Designing a minibinder for a DUF327 protein

The target is a DUF327 domain-containing protein from Thermoanaerobacteraceae.

Target sequence: MFAMRVNEVRPSKVVSEMKSEISRTYKVEKKFGETFEKELDRVYKDKLSEILSEIDEAADKLKESLNLQDLLKYKKLVKKFLQEATENMLKYTKKEHVDLRGRKRIYSLVEKVDKELEKLTEEFLKESKKLELLKMIDDIRGLLIDIYS

Starting minibinder: SQEEKIRRLALAMMEQLAELQQRNPEAFREIFRGDSISAIRRMKREFERFFRNPTLEGLRALKRANPRAFRRAADYIGGDLDADAREVLAQV

Modelled complex:
């Protein structure tokens, strides 16, 4: 009595069920990773947007008062924005695939903002015309928007 | 049996957190309220480490890494976990 290879049928069915379970497990892990990274990007942009709102408030006050205390608060907030924008980039370069173009773009913009802040401070202390200072503040905001985007 | 329960918990946690993010992104973000981006990313890695090697000690390590986020995550997904998963979660 030679039944069709029962072992082949049974192991074949067990292997198929194991492959299905492994495939589902992989799908869950992949979805968790992708979804989590999407939310990290959203949280990152929300944090930058929140700081940008604080910068806008400080910039409005500085434009009105043109005093040193408001300038220093404005600069502190801009520096906070730059620190937050670069923190994630450094973590990405240690173990994972490096997005060199994105990293280079952000650091280039950060350097540009730092230089514009130095220029704004110099012109402020030289008591430059109000319109020139207002334009420099607006130019800095444009660079911050470029970093945010 | 205990090991199987822990493995099912790991799968359920990842599945329910992914579902939470999709249906209620604000709740998912509340899990990490007050945490830095790097702290949130570190917690993601700890979840993945537990999922890949689901042991009770691994679950305890996940909790120690960020006790507040762990508690909030458990609170948000706890109603969607079965009795075995809740039993394991209660051990930490």
């Amino acid at each position: 009595m030679f039944a069709m290879r029962v072992n082949e049928v049974r192991p074949s069915k067990v292997v198929s069920e194991m492959k299905s379970e492994i495939s589902r497990t992989y799908k869950v892990e992949k979805k968790f990773g992708e979804t989590f990274e999407k939310e990290l990007d959203r949280v990152y942009k929300d944090k930058l947007s929140e700081i940008l709102s604080e910068i806008d408030e400080a910039a409005d006050k500085l434009k009105e008062s043109l005093n040193l205390q408001d300038l220093l608060k404005y600069k502190k907030l801009v520096k906070k924005f730059l620190q937050e924008a670069t923190e994630n980039m450094l973590k990405y370069t240690k173990k994972e695939h490096v997005d060199l173009r994105g990293r280079k773009r952000i650091y280039s913009l950060v350097e540009k903002v730092d230089k514009e802040l130095e220029k704004l401070t110099e012109e402020f202390l030289k008591e430059s015309k109000k319109l020139e200072l207002l334009k420099m503040i607006d130019d800095i905001r444009g660079l911050l928007i470029d970093i945010y985007s | 049996s205990q090991e199987e329960k822990i493995r099912r918990l790991a799968l359920a946690m990842m599945e329910q957190l992914a579902e939470l993010q999709q249906r209620n992104p604000e709740a998912f973000r509340e899990i990490f309220r007050g945490d830095s981006i790097s702290a949130i990313r570190r917690m993601k890695r700890e979840f993945e480490r537990f999922f890949r090697n689901p042991t009770l000690e691994g679950l305890r390590a996940l909790k120690r890494a960020n006790p507040r986020a762990f508690r909030r995550a458990a609170d948000y997904i706890g109603g969607d976990l079965d009795a075995d998963a809740r039993e394991v979660l209660a051990q930490v």

Nothing here is measured in a lab: the structures are predictions, and every effect is judged by a computed score.

The first mutant, A18W+E48S+F51Y, is inferior by the score to the starting design, our baseline. On the binder's first helix, W18 meets the target's K31 just as alanine does. On the third, Y51 keeps phenylalanine's contacts with target T25 and E29, and position 48 stays marginal. The contacts don't explain the drop.

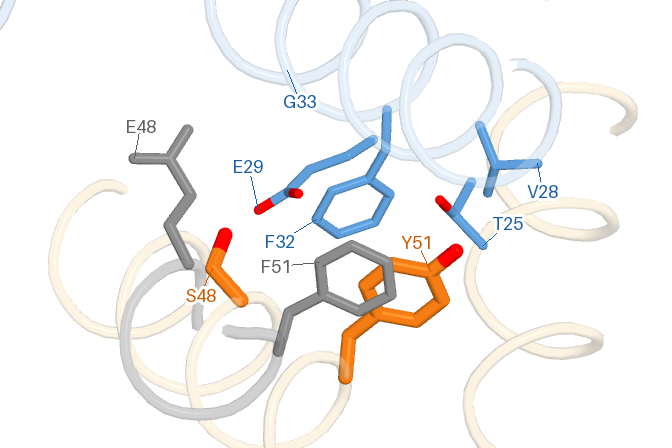
F51Y and E48S near target T25, E29 and F32, with old side chains gray, new ones orange and target residues blue. Dashes in these pictures mark polar contacts in a single prediction; some don't hold up in repeat predictions, and the text doesn't count them.

F28H+S38R+F47N also scores as inferior. On the second helix, F28 lies against target F36 and E39, while histidine keeps only E39. N47 puts a polar amide against target F32, and R38 makes no lasting contact. Trading two greasy rings for polar groups beside the target's phenylalanines is the likely cost.

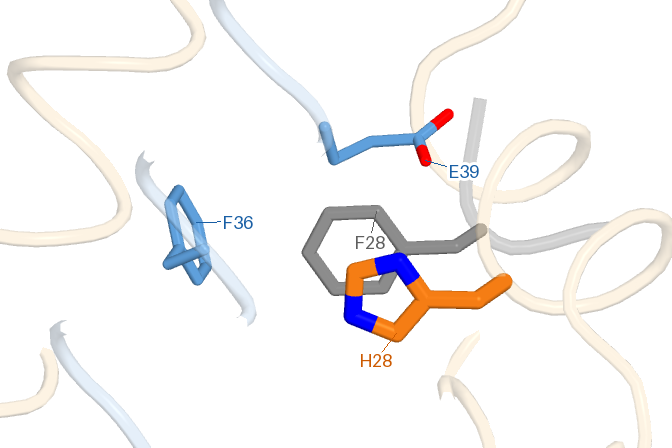
F28H with target F36 and E39.

The score rates M14F+R29K+R41H inferior too, although it adds contacts. F14 reaches target V28 as well as F32, and K29 forms a salt bridge with target D46 while staying near the like-charged R42. Position 41 remains peripheral. Nothing here clearly accounts for the loss.

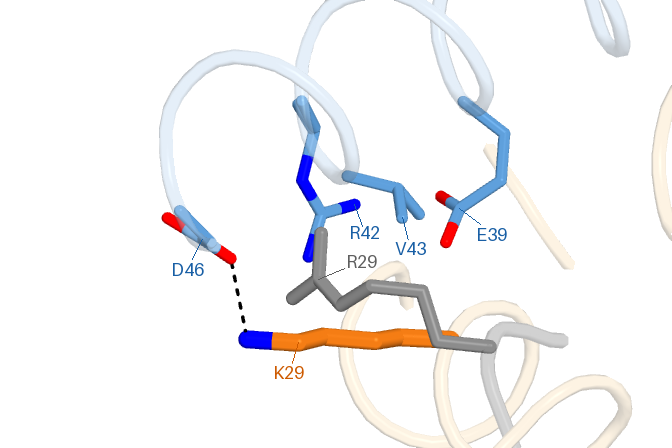
R29K with target R42 and D46.

A18L+R29K+K44I is about level with the baseline. Leucine extends position 18 from target K31 to F32 and T35, and K29 sits much as arginine does. I44 gives up lysine's salt bridge to target E37 but lies against F32 and F36. Added nonpolar contact may offset the lost charge pair.

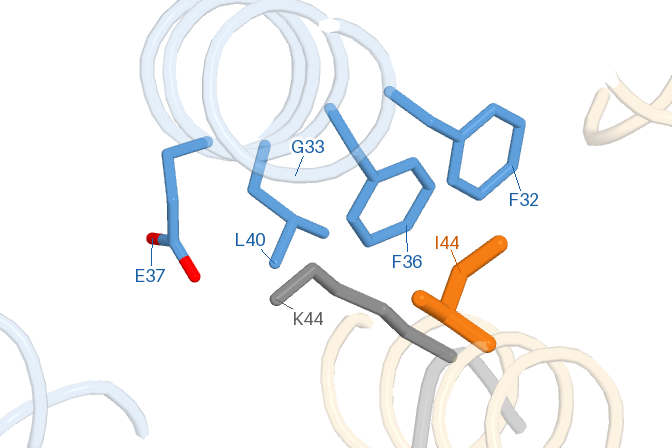
K44I with target F32, F36 and E37.

With A18L+I37Y, the score again hardly moves. L18 makes the same wider contacts. On the third helix, tyrosine swaps isoleucine's partners, target V43 and K47, for L40 and Y44 while keeping N88. The starting design remains the baseline.

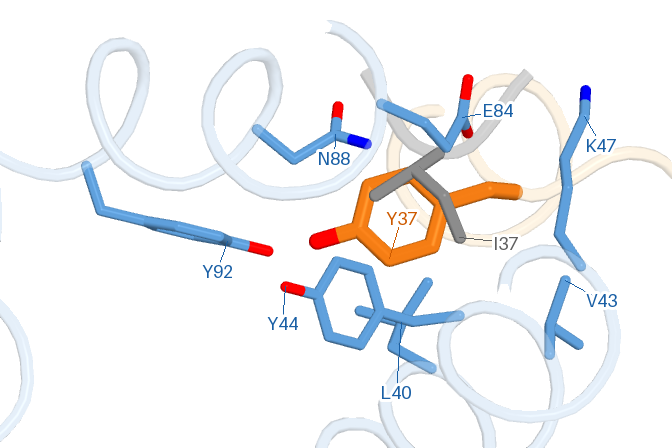
I37Y among target L40, V43, Y44, K47 and N88.

L11A+E15K comes out even as well. Both first-helix positions rest on target V28 in the baseline; alanine loses that contact and lysine only grazes it. Elsewhere, binder A18 and F51 pick up target F32, and R41 pairs with target E37. Either the hold on V28 matters little or these adjustments compensate.

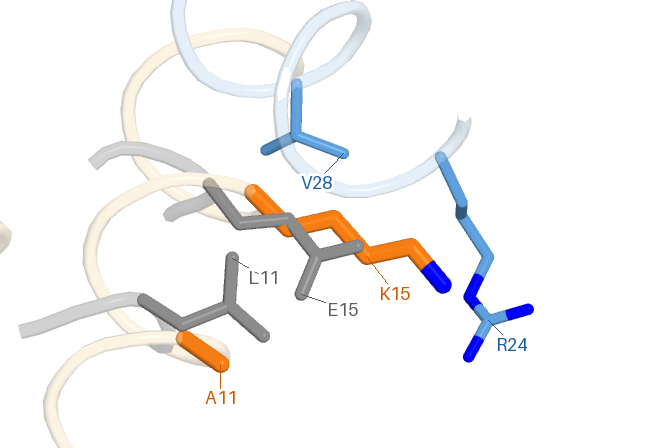
E15K and L11A with target R24 and V28.

M14I+I40F+K44W is far inferior by the score, and the model cannot place it on the target with confidence. In the baseline, M14 touches target F32, while I40 and K44 both meet target F36. Two bulky rings may crowd that patch, but without a reliable structure this is a guess.

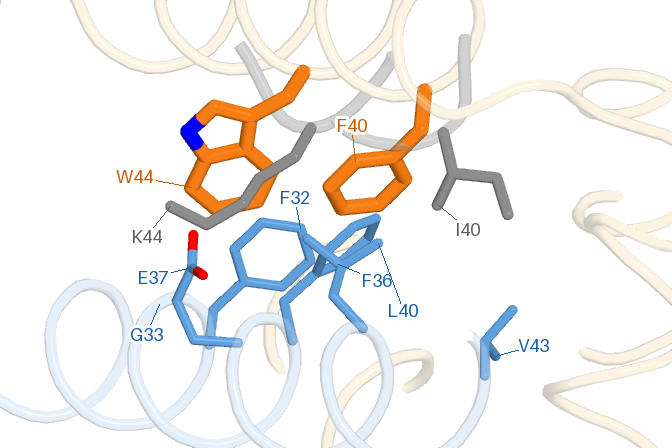
K44W and I40F laid onto the baseline pose, near target F36, E37 and L40.

I37Y+M43F is superior by the score and becomes the baseline. Y37 again contacts target L40, Y44 and N88. Methionine 43 has no consistent partner, whereas phenylalanine reaches target F36, plausibly enlarging the aromatic cluster there. Since I37Y makes no net difference alongside A18L, M43F is a tempting explanation, but it is never tested alone.

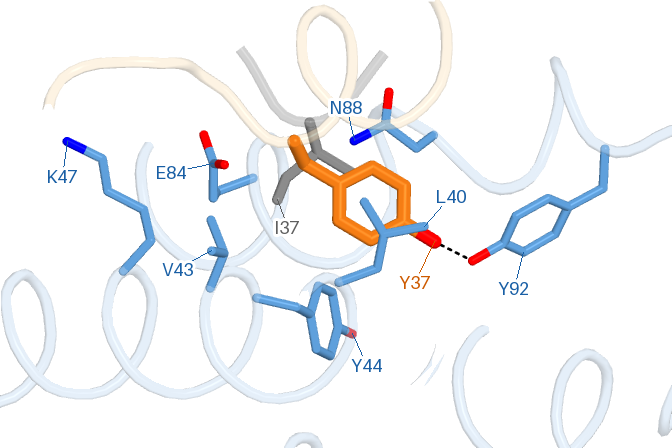
I37Y with target L40, Y44 and N88.

Against this new baseline, E15D+R41K+F43L is inferior. All three side chains shrink, and each loses contact. D15 drops glutamate's salt bridge to target R24, K41 loses arginine's packing on target L40 and Y92, and L43 only brushes target F36. Even conservative substitutions seem costly when they fall short of their partners.

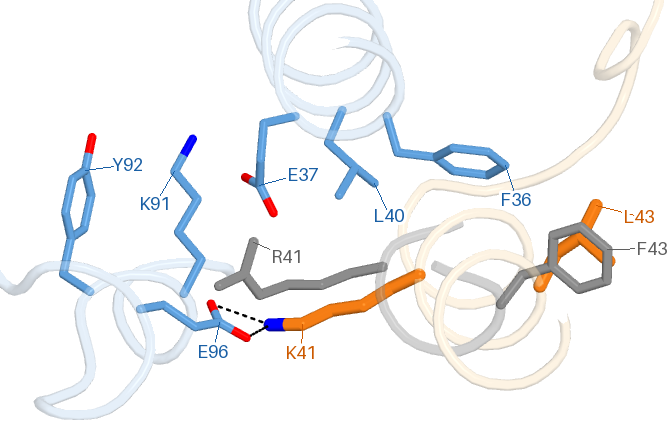
R41K and F43L near target F36, L40 and Y92.

By the score, A18Y+F28E is far inferior. No trustworthy complex is predicted. Baseline F28 covers target T35, F36 and E39, so glutamate would remove a ring and bring negative charge next to E39. Tyrosine might also fit poorly where A18 meets target K31.

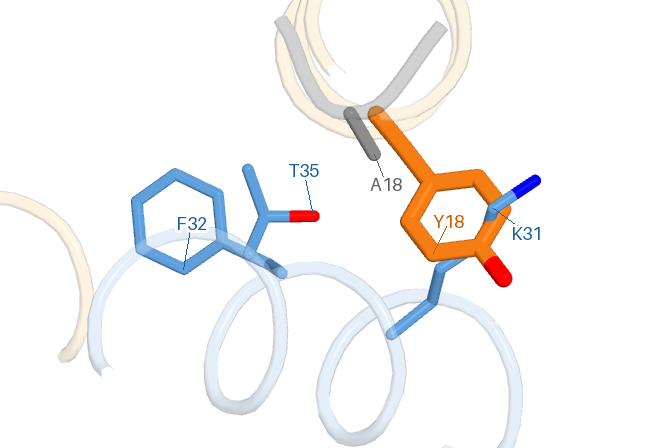
A18Y laid onto the baseline pose, beside target K31, F32 and T35.

E15I+R45E leaves the score essentially unchanged, and neither substitution is kept. I15 holds on to target V28 but cannot pair with R24. Position 45, which as arginine only skims target K91, gains a salt bridge to target K95. One charge pair may simply replace another.

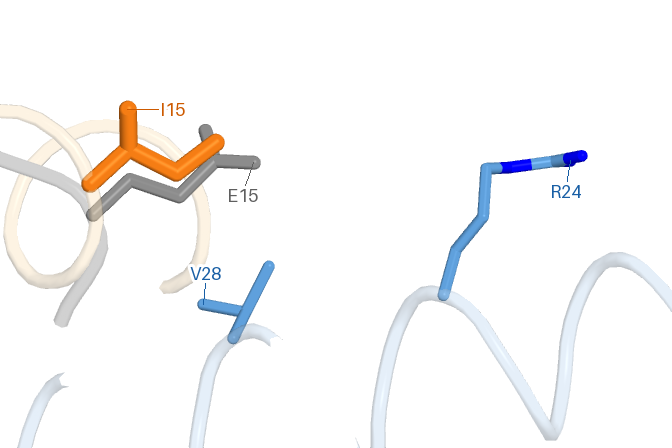
E15I with target R24 and V28.

F28N+D35E proves inferior by the score. The small, polar asparagine loses target F36 and scarcely reaches T35 and E39. In the loop, position 35 is at the fringe of target V43 with either acid. Binder R41 also slips off target L40, but the missing ring at 28 looks the likelier cause.

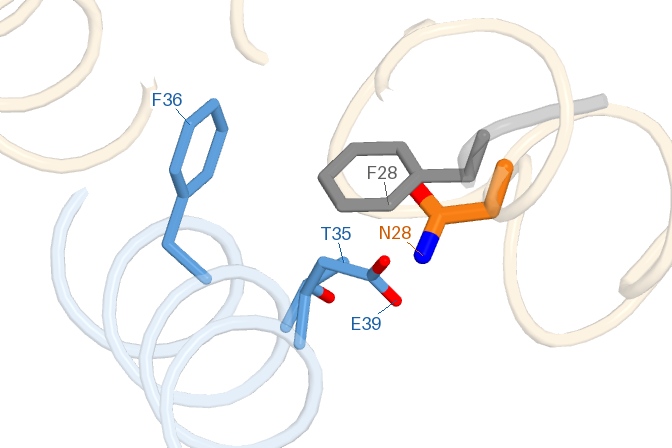
F28N with target T35, F36 and E39.

R29L+K44E also ranks as inferior. L29 stays against target R42 without arginine's like charge, which ought to be harmless. E44 still touches target F36, but the salt bridge to target E37 becomes a meeting of two acids. Given that the earlier mutant with neutral I44 holds level, repulsion may matter more than the lost bridge.

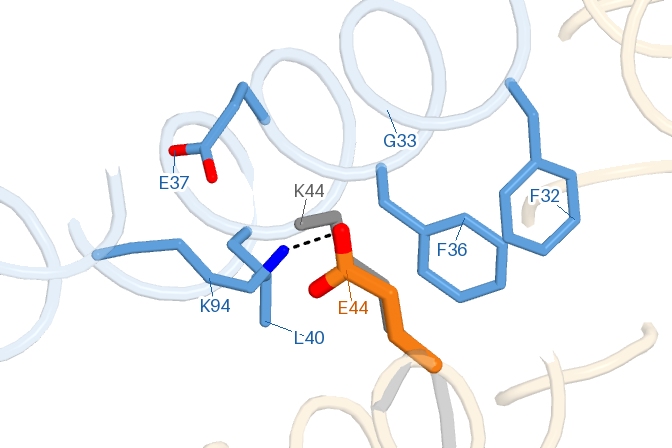
K44E with target F36 and E37.

The score puts F28Y+F32V far below the baseline, with the binder's placement left uncertain. Both of these second-helix phenylalanines normally press on target F36. Tyrosine adds a hydroxyl to one and valine removes the other's ring, so together they probably disrupt that nonpolar cluster.

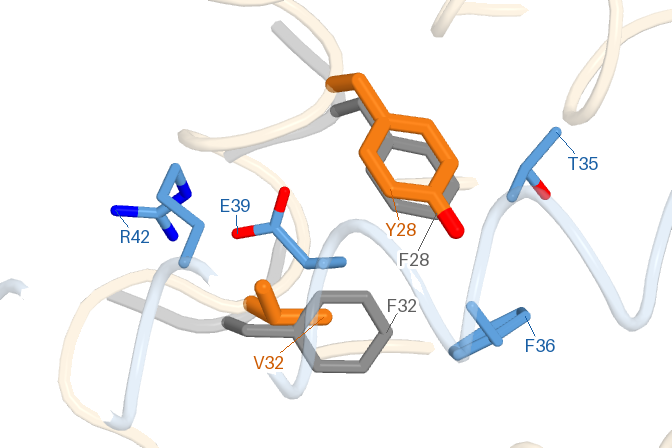
F28Y and F32V laid onto the baseline pose, near target T35, F36 and E39.

Q21L+Q22R+R41W is far superior by the score and takes over as the baseline. On the first helix, position 21 moves from target T35 to F36, a natural partner for leucine. On the third, where arginine touches target L40 and Y92, tryptophan spreads across E37, L40, L90 and K91 and hydrogen bonds to N88. R22 looks less favorable, replacing a hydrogen bond to target K31 with a like charge. The whole binder shifts, bringing its A18 onto target F32, P25 onto E39 and F28 onto L40. Broader nonpolar packing is a reasonable explanation, though no single substitution can take the credit.

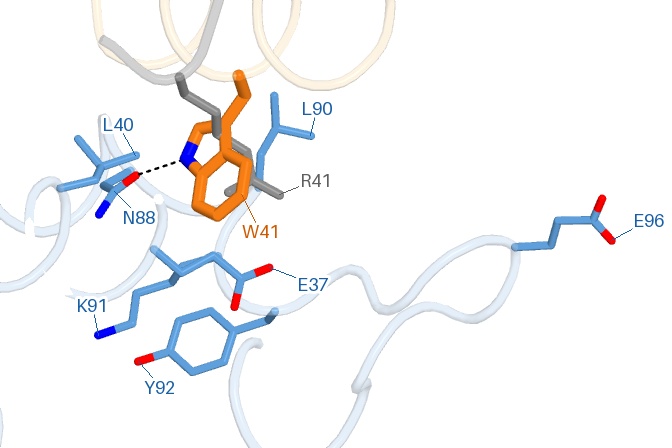
R41W with target E37, L40, N88, L90 and K91.

This mutant is the best overall, carrying Q21L+Q22R+I37Y+R41W+M43F. It is far superior to the start by the score, and its interface is predicted with confidence.

Final minibinder: SQEEKIRRLALAMMEQLAELLRRNPEAFREIFRGDSYSAIWRFKREFERFFRNPTLEGLRALKRANPRAFRRAADYIGGDLDADAREVLAQV

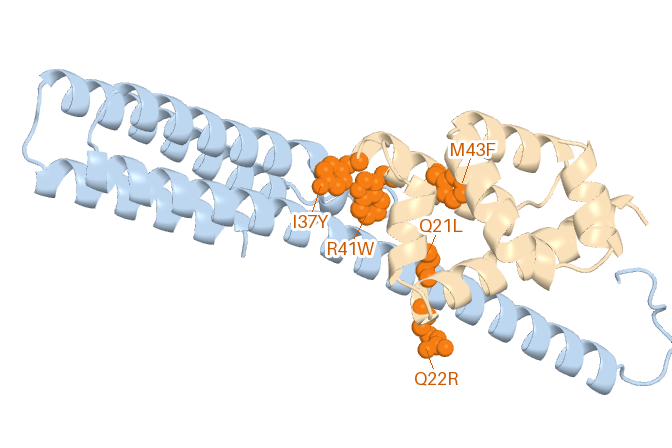
The final complex, with the target pale blue, the binder pale orange and side chains that differ from the start as orange spheres.

The predictions favor a binder that covers the target's F32, F36 and L40 with nonpolar side chains. Binder M14, L17, A18 and F47 gather at target F32, while L21, F28, F32 and I40 surround target F36. Large aromatics with a hydrogen-bonding group suit binder positions 37 and 41, where tyrosine and tryptophan reach from target L40 to the E84–K91 stretch. F43 arrives with a gain, although it has no steady target contact in the final model.

Around this core, binder E15, E19, R29, K44 and R52 pair with target R24, K31, D46, E37 and E29, respectively. The bridges at 15 and 44 appear replaceable, since mutants with isoleucine at either position hold level.

The predictions argue against replacing binder F28, as every mutant that does so scores lower, though each carries other substitutions too. With the same caution, they disfavor shrinking binder F32, making F47 polar, putting bulky rings at both 40 and 44, and placing an acid at 44 opposite the target's E37.